The target is a single-stranded DNA-binding protein from Prevotellaceae, possibly only one domain of it. Proteins of this family coat and protect exposed single-stranded DNA. The site lies mainly on neighboring strands, with a few loop residues at its edge. The binder is an 86-residue helical minibinder. All structures and binding effects described here are computed; plausible as they may be, they are predictions, not measurements.

Target sequence: MLIGNVGQEPEIKYVDQGVAVARIRLATTERGYTLQNGTQVPDHTDWHNVILWRRLAEIVEKYVHKGDKLYIEGRIRYTTYDDKQGQRRYATEIWADNMEMLSPKSENGLSSTATE

Starting binder sequence: GLSPAEKAARFAEARERMISNSVRELYENPEISIGEADIVIAKHRFRMEDELREDGLDEYLAEFGSEESFREDRAEVLRRYRALRQ

Backbone model:
């Protein structure tokens, strides 16, 4: 489960027979605080790659924009890939099962929760 | 700047790497269903597009982003995957 803000306009692809896949880059921020001894812990932002498909991706295409606040549930997948230098890279991705828009949107007549 | 021929070669290398990464992910993760194979391919295509933007090869993004282009890559990924599974 994640709650965060969309960091850039979502990316959408139609893959076959009109089936959609989307990628969102989601920012989550842990607020800083001050310990009893006066030590300050600064804010920390993590970035997440969220993959959505079919109905969720179509909702993303229509209604989700940079800066929107989202609730995401899904599966975490750990993957590897070779980059252009031939180096093995490790990535963490979230394959979304549910999404809820937390930003105010007056024209949104659909349920704020979607399942794929 | 790169010549058109050099850009085309770099694009071809990025596409080959995207296909190879997709095949390997499917082979190493047999729990991924055939219906989910499109997710694997699409996410590696997003990653390839990040590389193309970073390298100044944006001109390949729009034309390469068609459903037909995806279908061709999907067919090649599945062909290689099935060959490995023999």
């Amino acid at each position: 489960m994640l709650i965060g803000n969309v960091g850039q306009e979502p990316e959408i692809k139609y893959v076959d027979q009109g089936v959609a896949v989307a990628r969102i880059r989601l920012a989550t921020t842990e607020r800083g605080y001050t310990l009893q001894n006066g030590t300050q812990v600064p804010d920390h932002t993590d970035w997440h790659n969220v993959i959505l498909w079919r109905r969720l991706a179509e909702i993303v295409e229509k209604y989700v924009h940079k800066g929107d606040k989202l609730y995401i549930e899904g599966r975490i997948r750990y993957t590897t890939y070779d980059d252009k230098q031939g180096q093995r890279r490790y990535a963490t991705e979230i394959w979304a099962d549910n999404m809820e828009m937390l930003s105010p949107k007056s024209e949104n007549g659909l349920s704020s929760t979607a399942t794929e | 700047g790169l010549s058109p021929a050099e850009k085309a070669a770099r694009f071809a290398e990025a596409r080959e790497r995207m296909i190879s990464n997709s095949v390997r992910e499917l082979y190493e993760n047999p729990e991924i269903s055939i219906g989910e194979a499109d997710i694997v391919i699409a996410k590696h295509r997003f990653r390839m597009e990040d590389e193309l933007r970073e390298d100044g090869l944006d001109e390949y993004l729009a034309e390469f982003g068609s459903e037909e282009s995806f279908r061709e890559d999907r067919a090649e990924v599945l062909r290689r995957y099935r060959a490995l599974r023999q």

The site has a hydrophobic patch, target Ile51, Trp53 and Trp95, surrounded by charge. Target Glu11, Asp16, Asp82, Asp83 and Glu93 are acidic; target Lys13, Arg23, Arg54, Arg75, Arg77, Lys84 and Arg88 are basic. The binder's helix 2 does most of the work. Its Ile39 covers the hydrophobic patch, its Phe46 sits among target Glu11, Lys13, Val21, Ala22 and Arg23, and its charged residues pair with the charges around them. Helices 1 and 4 hold the flanks. This starting design is the first incumbent.

The first trial is E67R, on helix 4. The binder's Glu67 lies against target Tyr14 and hydrogen-bonds to the backbone of target Gly18. The edit is predicted to leave binding about level, so the incumbent stays. Arg67 makes only light contact with target Tyr14, Val15 and Gly18, which suggests that the contacts of Glu67 contribute little.

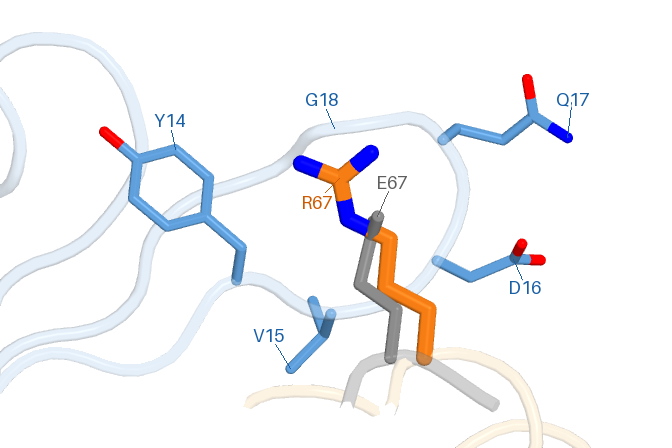
Close-up of E67R with target Tyr14, Val15, Asp16, Gln17 and Gly18; the old side chain is gray, the new one orange and the target's residues blue. In every panel, a dashed line is a polar contact in that particular model; the text goes by what most predictions agree on, which may be fewer bonds.

The next trial is F46K + R47Y, on helix 2. Phe46 has the broad contacts described above, while the binder's Arg47 lies on target Tyr81 and forms a salt bridge with target Glu93. The pair is predicted to diminish binding greatly, and the incumbent remains. Neither new side chain can be placed reliably. Probably the loss of a large hydrophobic group and of a positive charge both matter, but the trial can't divide the blame.

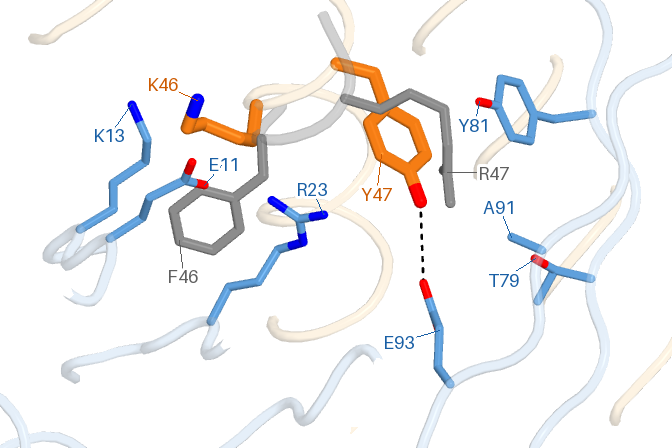
Close-up of F46K + R47Y with target Glu11, Lys13, Arg23, Thr79, Tyr81, Ala91 and Glu93.

I32W changes a loop residue, the binder's Ile32, which rests on target Arg77. Predicted affinity is essentially unchanged, and the edit is not kept. Trp32 turns to target Trp95 instead. Nearby, the binder's Glu31 and Glu36 lose their salt bridges with target Arg77 and Arg75, while its Lys43 gains a hydrogen bond to target Thr79. Gains and losses may roughly cancel.

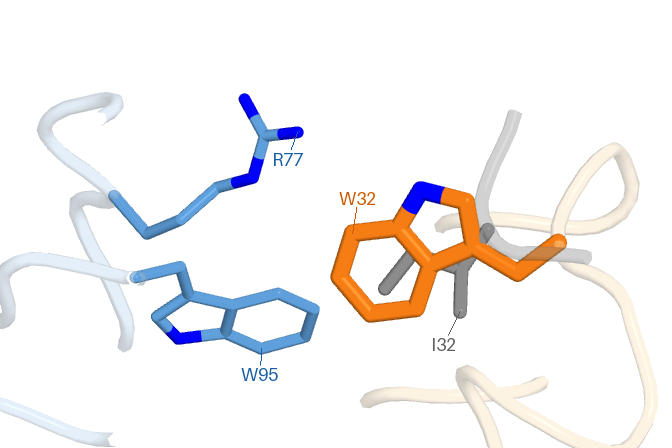
Close-up of I32W with target Arg77 and Trp95.

E28V is an edit on helix 1, where the binder's Glu28 has no lasting contact with the target. It is expected to make no real difference to affinity, and the incumbent stands. Val28 makes no lasting contact either, which fits a position outside the working interface.

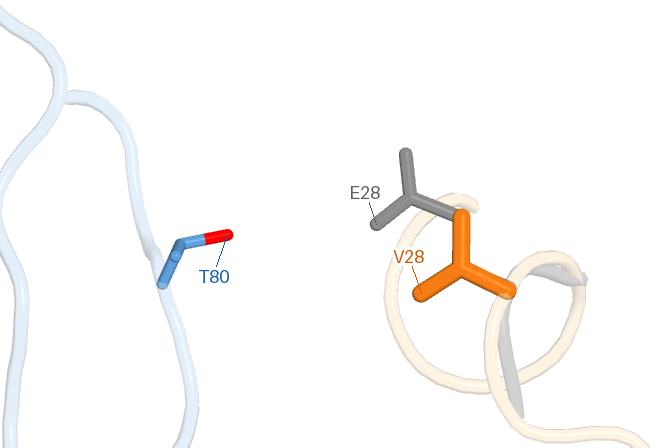
Close-up of E28V with target Thr80.

H44K is on helix 2, where the binder's His44 lightly grazes target Thr80 and Tyr81. The edit is expected to reduce affinity and is dropped. Lys44 does gain a hydrogen bond to target Thr79, but the binder's Glu36 loses its salt bridge with target Arg75 and its contact with target Trp95. One new polar contact probably doesn't repay those losses.

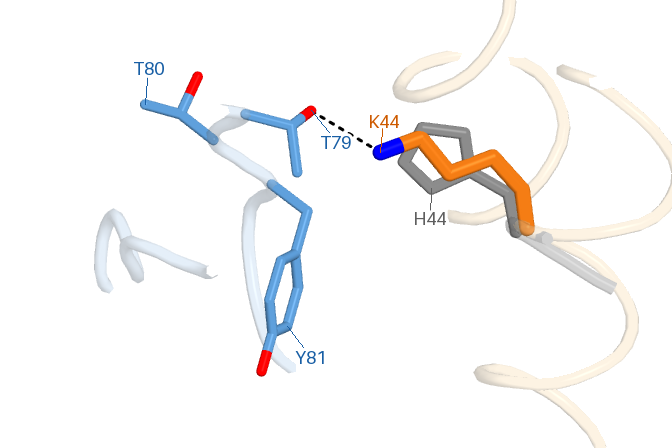
Close-up of H44K with target Thr79, Thr80 and Tyr81.

N29H returns to the loop after helix 1, where the binder's Asn29 just reaches target Arg77. Binding is predicted to hold steady, with no change of incumbent. His29 touches target Arg77 and Tyr78, both weakly, so one marginal contact seems to replace another.

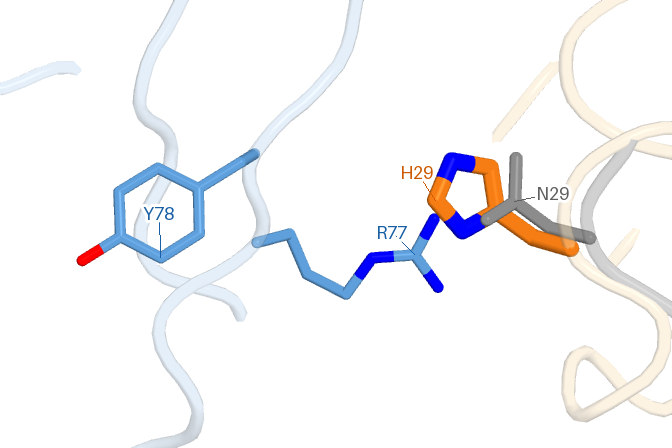
Close-up of N29H with target Arg77 and Tyr78.

E25L is on helix 1. The binder's Glu25 hydrogen-bonds to target Thr79, although it also sits near the like charge of target Glu93. The edit is predicted to diminish binding, so Glu25 stays. Leu25 still lies against target Thr79 but cannot hydrogen-bond through its side chain, a likely reason for the drop. Relieving the repulsion from Glu93 evidently isn't enough.

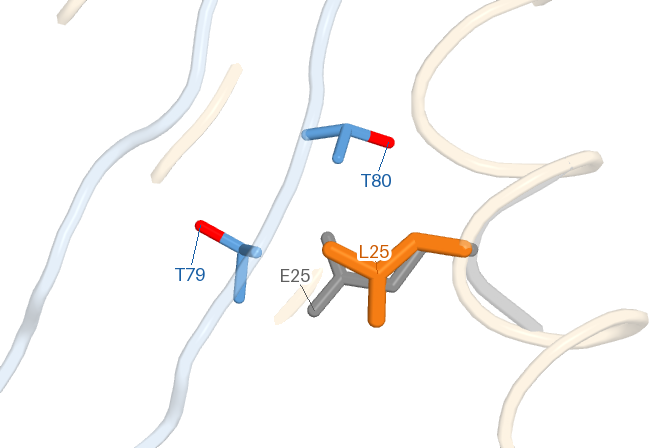
Close-up of E25L with target Thr79 and Thr80.

I39R + E67R pairs a new edit on helix 2 with one already tried alone. Ile39 covers target Ile51, Trp53 and Trp95; Glu67 has the contacts given earlier. Together the edits are expected to reduce affinity, and neither is adopted. Arg39 still reaches all three hydrophobic residues, but its charge now lies near that of target Arg75. Since E67R alone is about neutral, suspicion falls on I39R, probably because it puts a positive charge where a hydrophobic side chain fits.

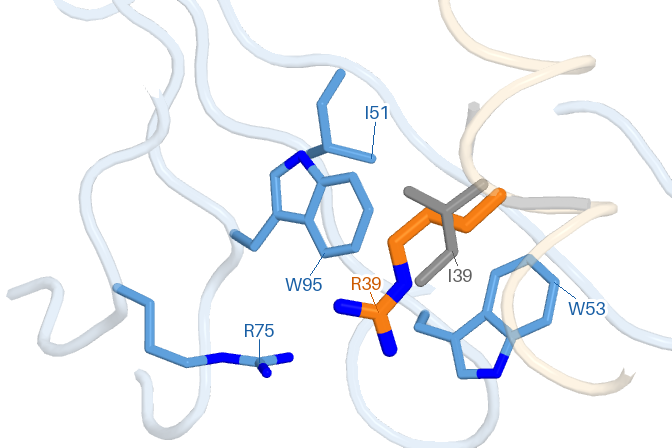
Close-up of I39R with target Ile51, Trp53, Arg75 and Trp95.

E25Q + E54L combines helix 1 with helix 2. Glu25 is as before, and the binder's Glu54 has only slight contact with target Lys84. The double edit is predicted to weaken binding, leaving the incumbent in place. Gln25 keeps the hydrogen bond to target Thr79, while Leu54 has no lasting contact. The contacts don't settle which edit is responsible.

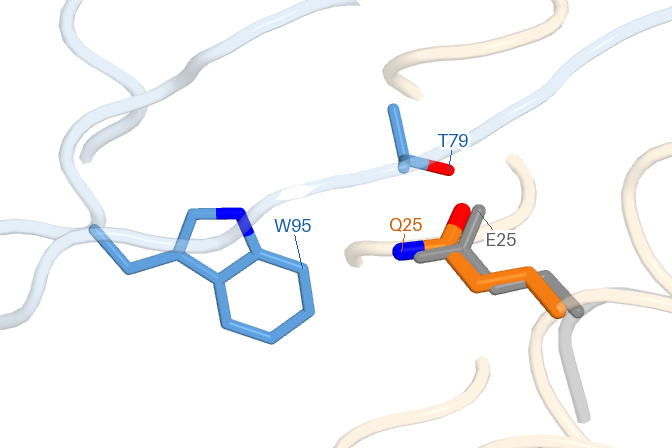
Close-up of E25Q with target Thr79 and Trp95.

I39E puts the opposite charge at the same central position, in place of Ile39 and its hydrophobic contacts. Affinity is expected to fall, and Ile39 is retained. Glu39 forms a salt bridge with target Arg54 and still touches target Trp53 and Trp95, but loses target Ile51. With Arg and Glu both tied to losses here, the simplest reading is that charge itself suits this patch poorly.

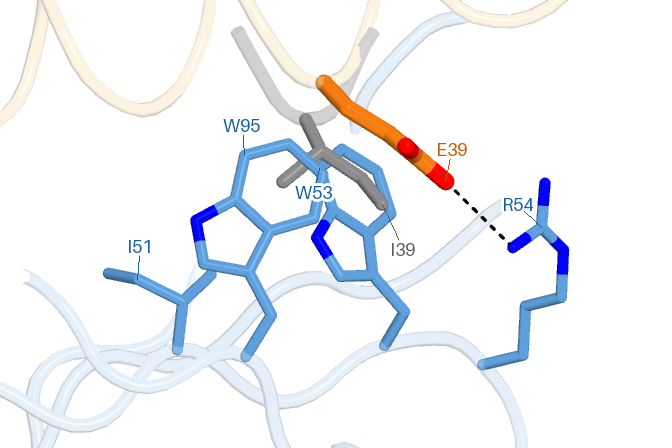
Close-up of I39E with target Ile51, Trp53, Arg54 and Trp95.

G35E + R45A makes two changes on helix 2. The binder's Gly35 only grazes target Trp53, and its Arg45 lies against target Lys13, like charge beside like. The pair is predicted to boost binding, and both edits are carried forward in a new incumbent. Glu35 now rests on target Trp53, and Ala45 still contacts target Lys13 without the repulsion. That relief is a plausible contributor, but the two edits are never separated.

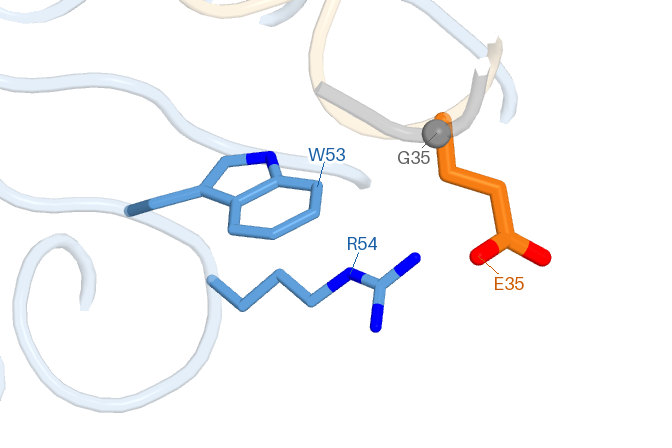
Close-up of G35E with target Trp53 and Arg54.

I39V, on the new incumbent, trims Ile39, which again covers target Ile51, Trp53 and Trp95. It is predicted to change binding very little, and Ile39 stays. Val39 keeps both tryptophans but loses target Ile51. A slightly smaller side chain seems tolerable as long as it is hydrophobic.

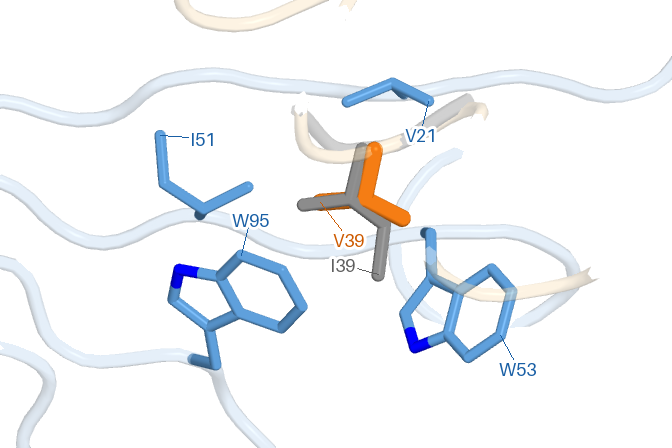
Close-up of I39V with target Val21, Ile51, Trp53 and Trp95.

E67Y revisits helix 4. In this incumbent Glu67 lies on target Tyr14 and hydrogen-bonds to the backbone of target Gln17. The edit is expected to enhance affinity and joins G35E and R45A in the incumbent. Tyr67 keeps both contacts and adds target Asp16, while the binder's Arg71 gains a hydrogen bond to the backbone of target Val15. An aromatic ring that can also hydrogen-bond probably suits this mixed surface better than Glu or Arg.

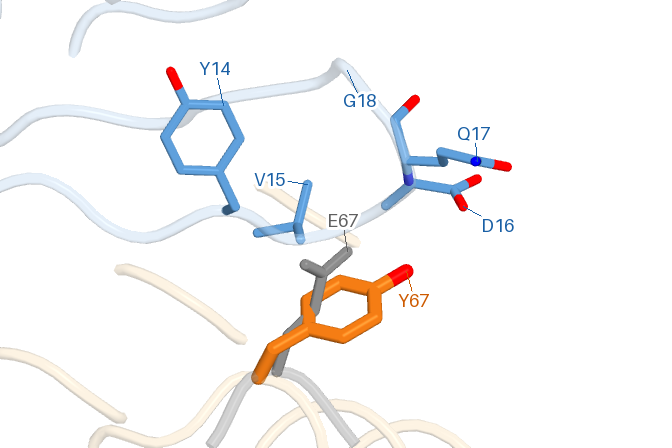
Close-up of E67Y with target Tyr14, Val15, Asp16, Gln17 and Gly18.

S22V + D38S joins helix 1 to helix 2. The binder's Ser22 has no lasting target contact, and its Asp38 lies against target Val15. The pair is predicted to diminish binding and is set aside. Val22 remains without contact and Ser38 still touches target Val15, but Arg71 loses both its salt bridge with target Asp16 and its hydrogen bond to the backbone of target Val15. Those losses may explain the drop, though not which edit causes it.

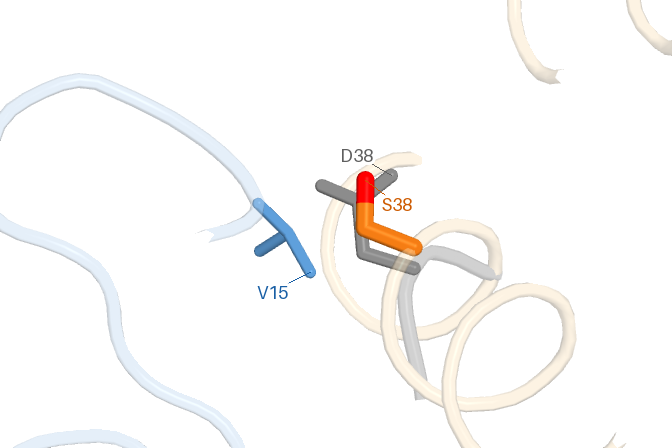
Close-up of D38S with target Val15.

I39V + G65N pairs a familiar edit with one on helix 3. Ile39 now touches target Trp53 and Trp95, and the binder's Gly65 slightly brushes target Lys13. Predicted affinity drops, so neither edit is kept. Val39 holds both tryptophans and adds target Val21, and Asn65 hydrogen-bonds to target Lys13. Meanwhile, Glu31 loses its salt bridge with target Arg77. The new contacts alone would not suggest a loss, and the pair leaves its source open.

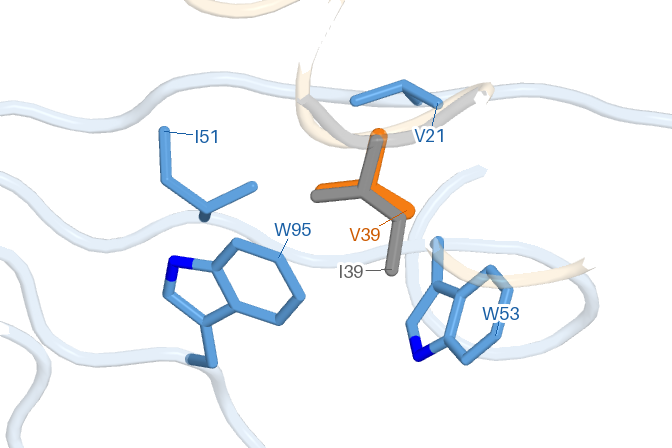
Close-up of I39V with target Val21, Ile51, Trp53 and Trp95.

G65N is then tested alone, replacing the same lightly touching Gly65. It too is expected to reduce affinity, and Gly65 remains. Asn65 again hydrogen-bonds to target Lys13, while Arg71 loses its bond to the backbone of target Val15. This edit is therefore enough to cause a drop by itself, though the contacts do not clearly say why.

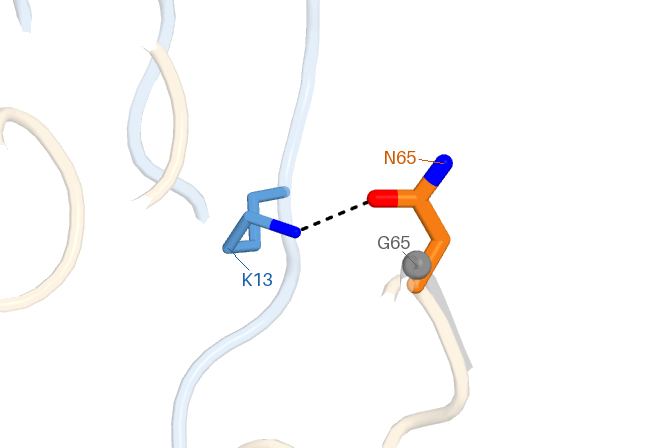
Close-up of G65N with target Lys13.

K43T is on helix 2, where the binder's Lys43 forms a salt bridge with target Glu93 and hydrogen-bonds to target Thr79. Binding is predicted to weaken, and Lys43 is kept. Thr43 touches target Ile51 and Glu93 but carries no charge to pair with the glutamate, the likeliest reason for the loss.

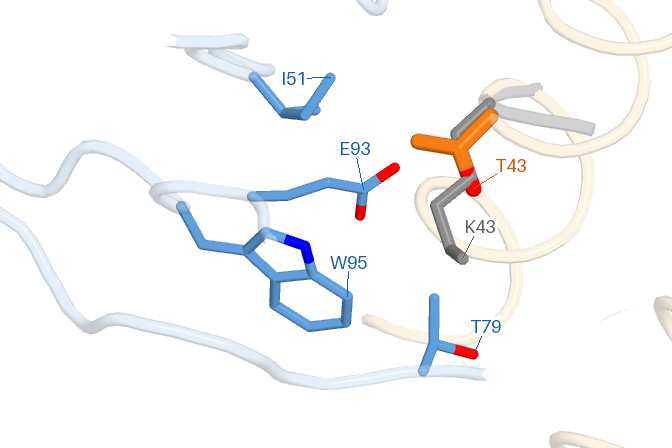
Close-up of K43T with target Ile51, Thr79, Glu93 and Trp95.

A45V + R53H changes two more helix 2 positions. Ala45 lies against target Lys13, and the binder's Arg53 forms a salt bridge with target Glu11. The combination is expected to reduce affinity severely, and the incumbent is unchanged. Val45 keeps its contact with target Lys13, but His53 has no lasting contact. The lost salt bridge is a reasonable suspect, although the edits are not tested apart.

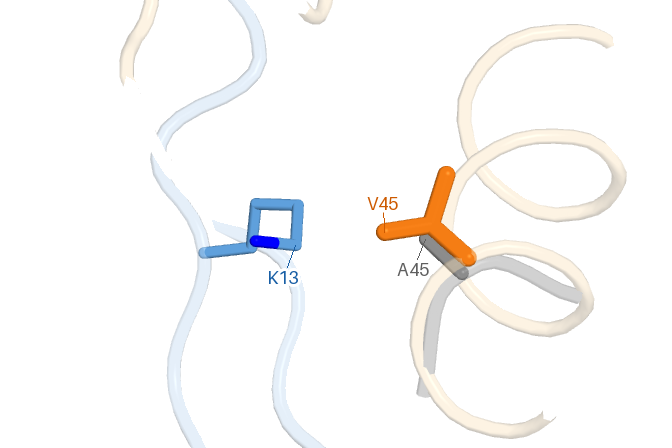
Close-up of A45V with target Lys13.

The best design is thus the start plus G35E, R45A and E67Y, with a large predicted gain in binding over the start. In its final modelled interface, Glu35 also forms a salt bridge with target Arg54.

Final binder sequence: GLSPAEKAARFAEARERMISNSVRELYENPEISIEEADIVIAKHAFRMEDELREDGLDEYLAEFGSYESFREDRAEVLRRYRALRQ

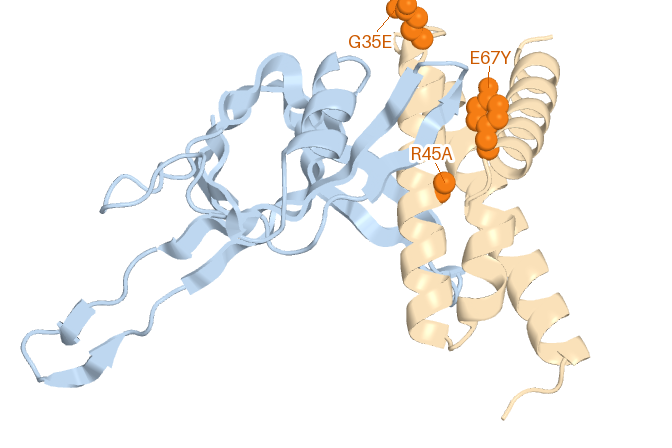
The whole final complex, with the target pale blue, the binder pale orange and the side chains that differ from the start shown as orange spheres.

What this target seems to want is a hydrophobic center with well-matched charges around it. At position 39, facing target Trp53 and Trp95, the predictions favor Ile, with Val close behind, and disfavor charge of either sign. Position 43 favors Lys, which pairs with target Glu93, and position 25 favors Glu over Leu beside target Thr79. At position 67, Tyr is preferred to Glu or Arg next to target Tyr14 and Asp16.

Other lessons are less certain because edits came together. Glu35 with Ala45 is favorable as a pair, consistent with keeping positive charge away from target Lys13. Phe46, Arg47 and Arg53 look worth preserving, since the pairs that alter them bring the largest predicted losses. Gly65 and His44 are also best left alone: in both places a new hydrogen bond comes with weaker predicted binding. The predictions advise against counting a new contact as a gain until the contacts around it are checked too.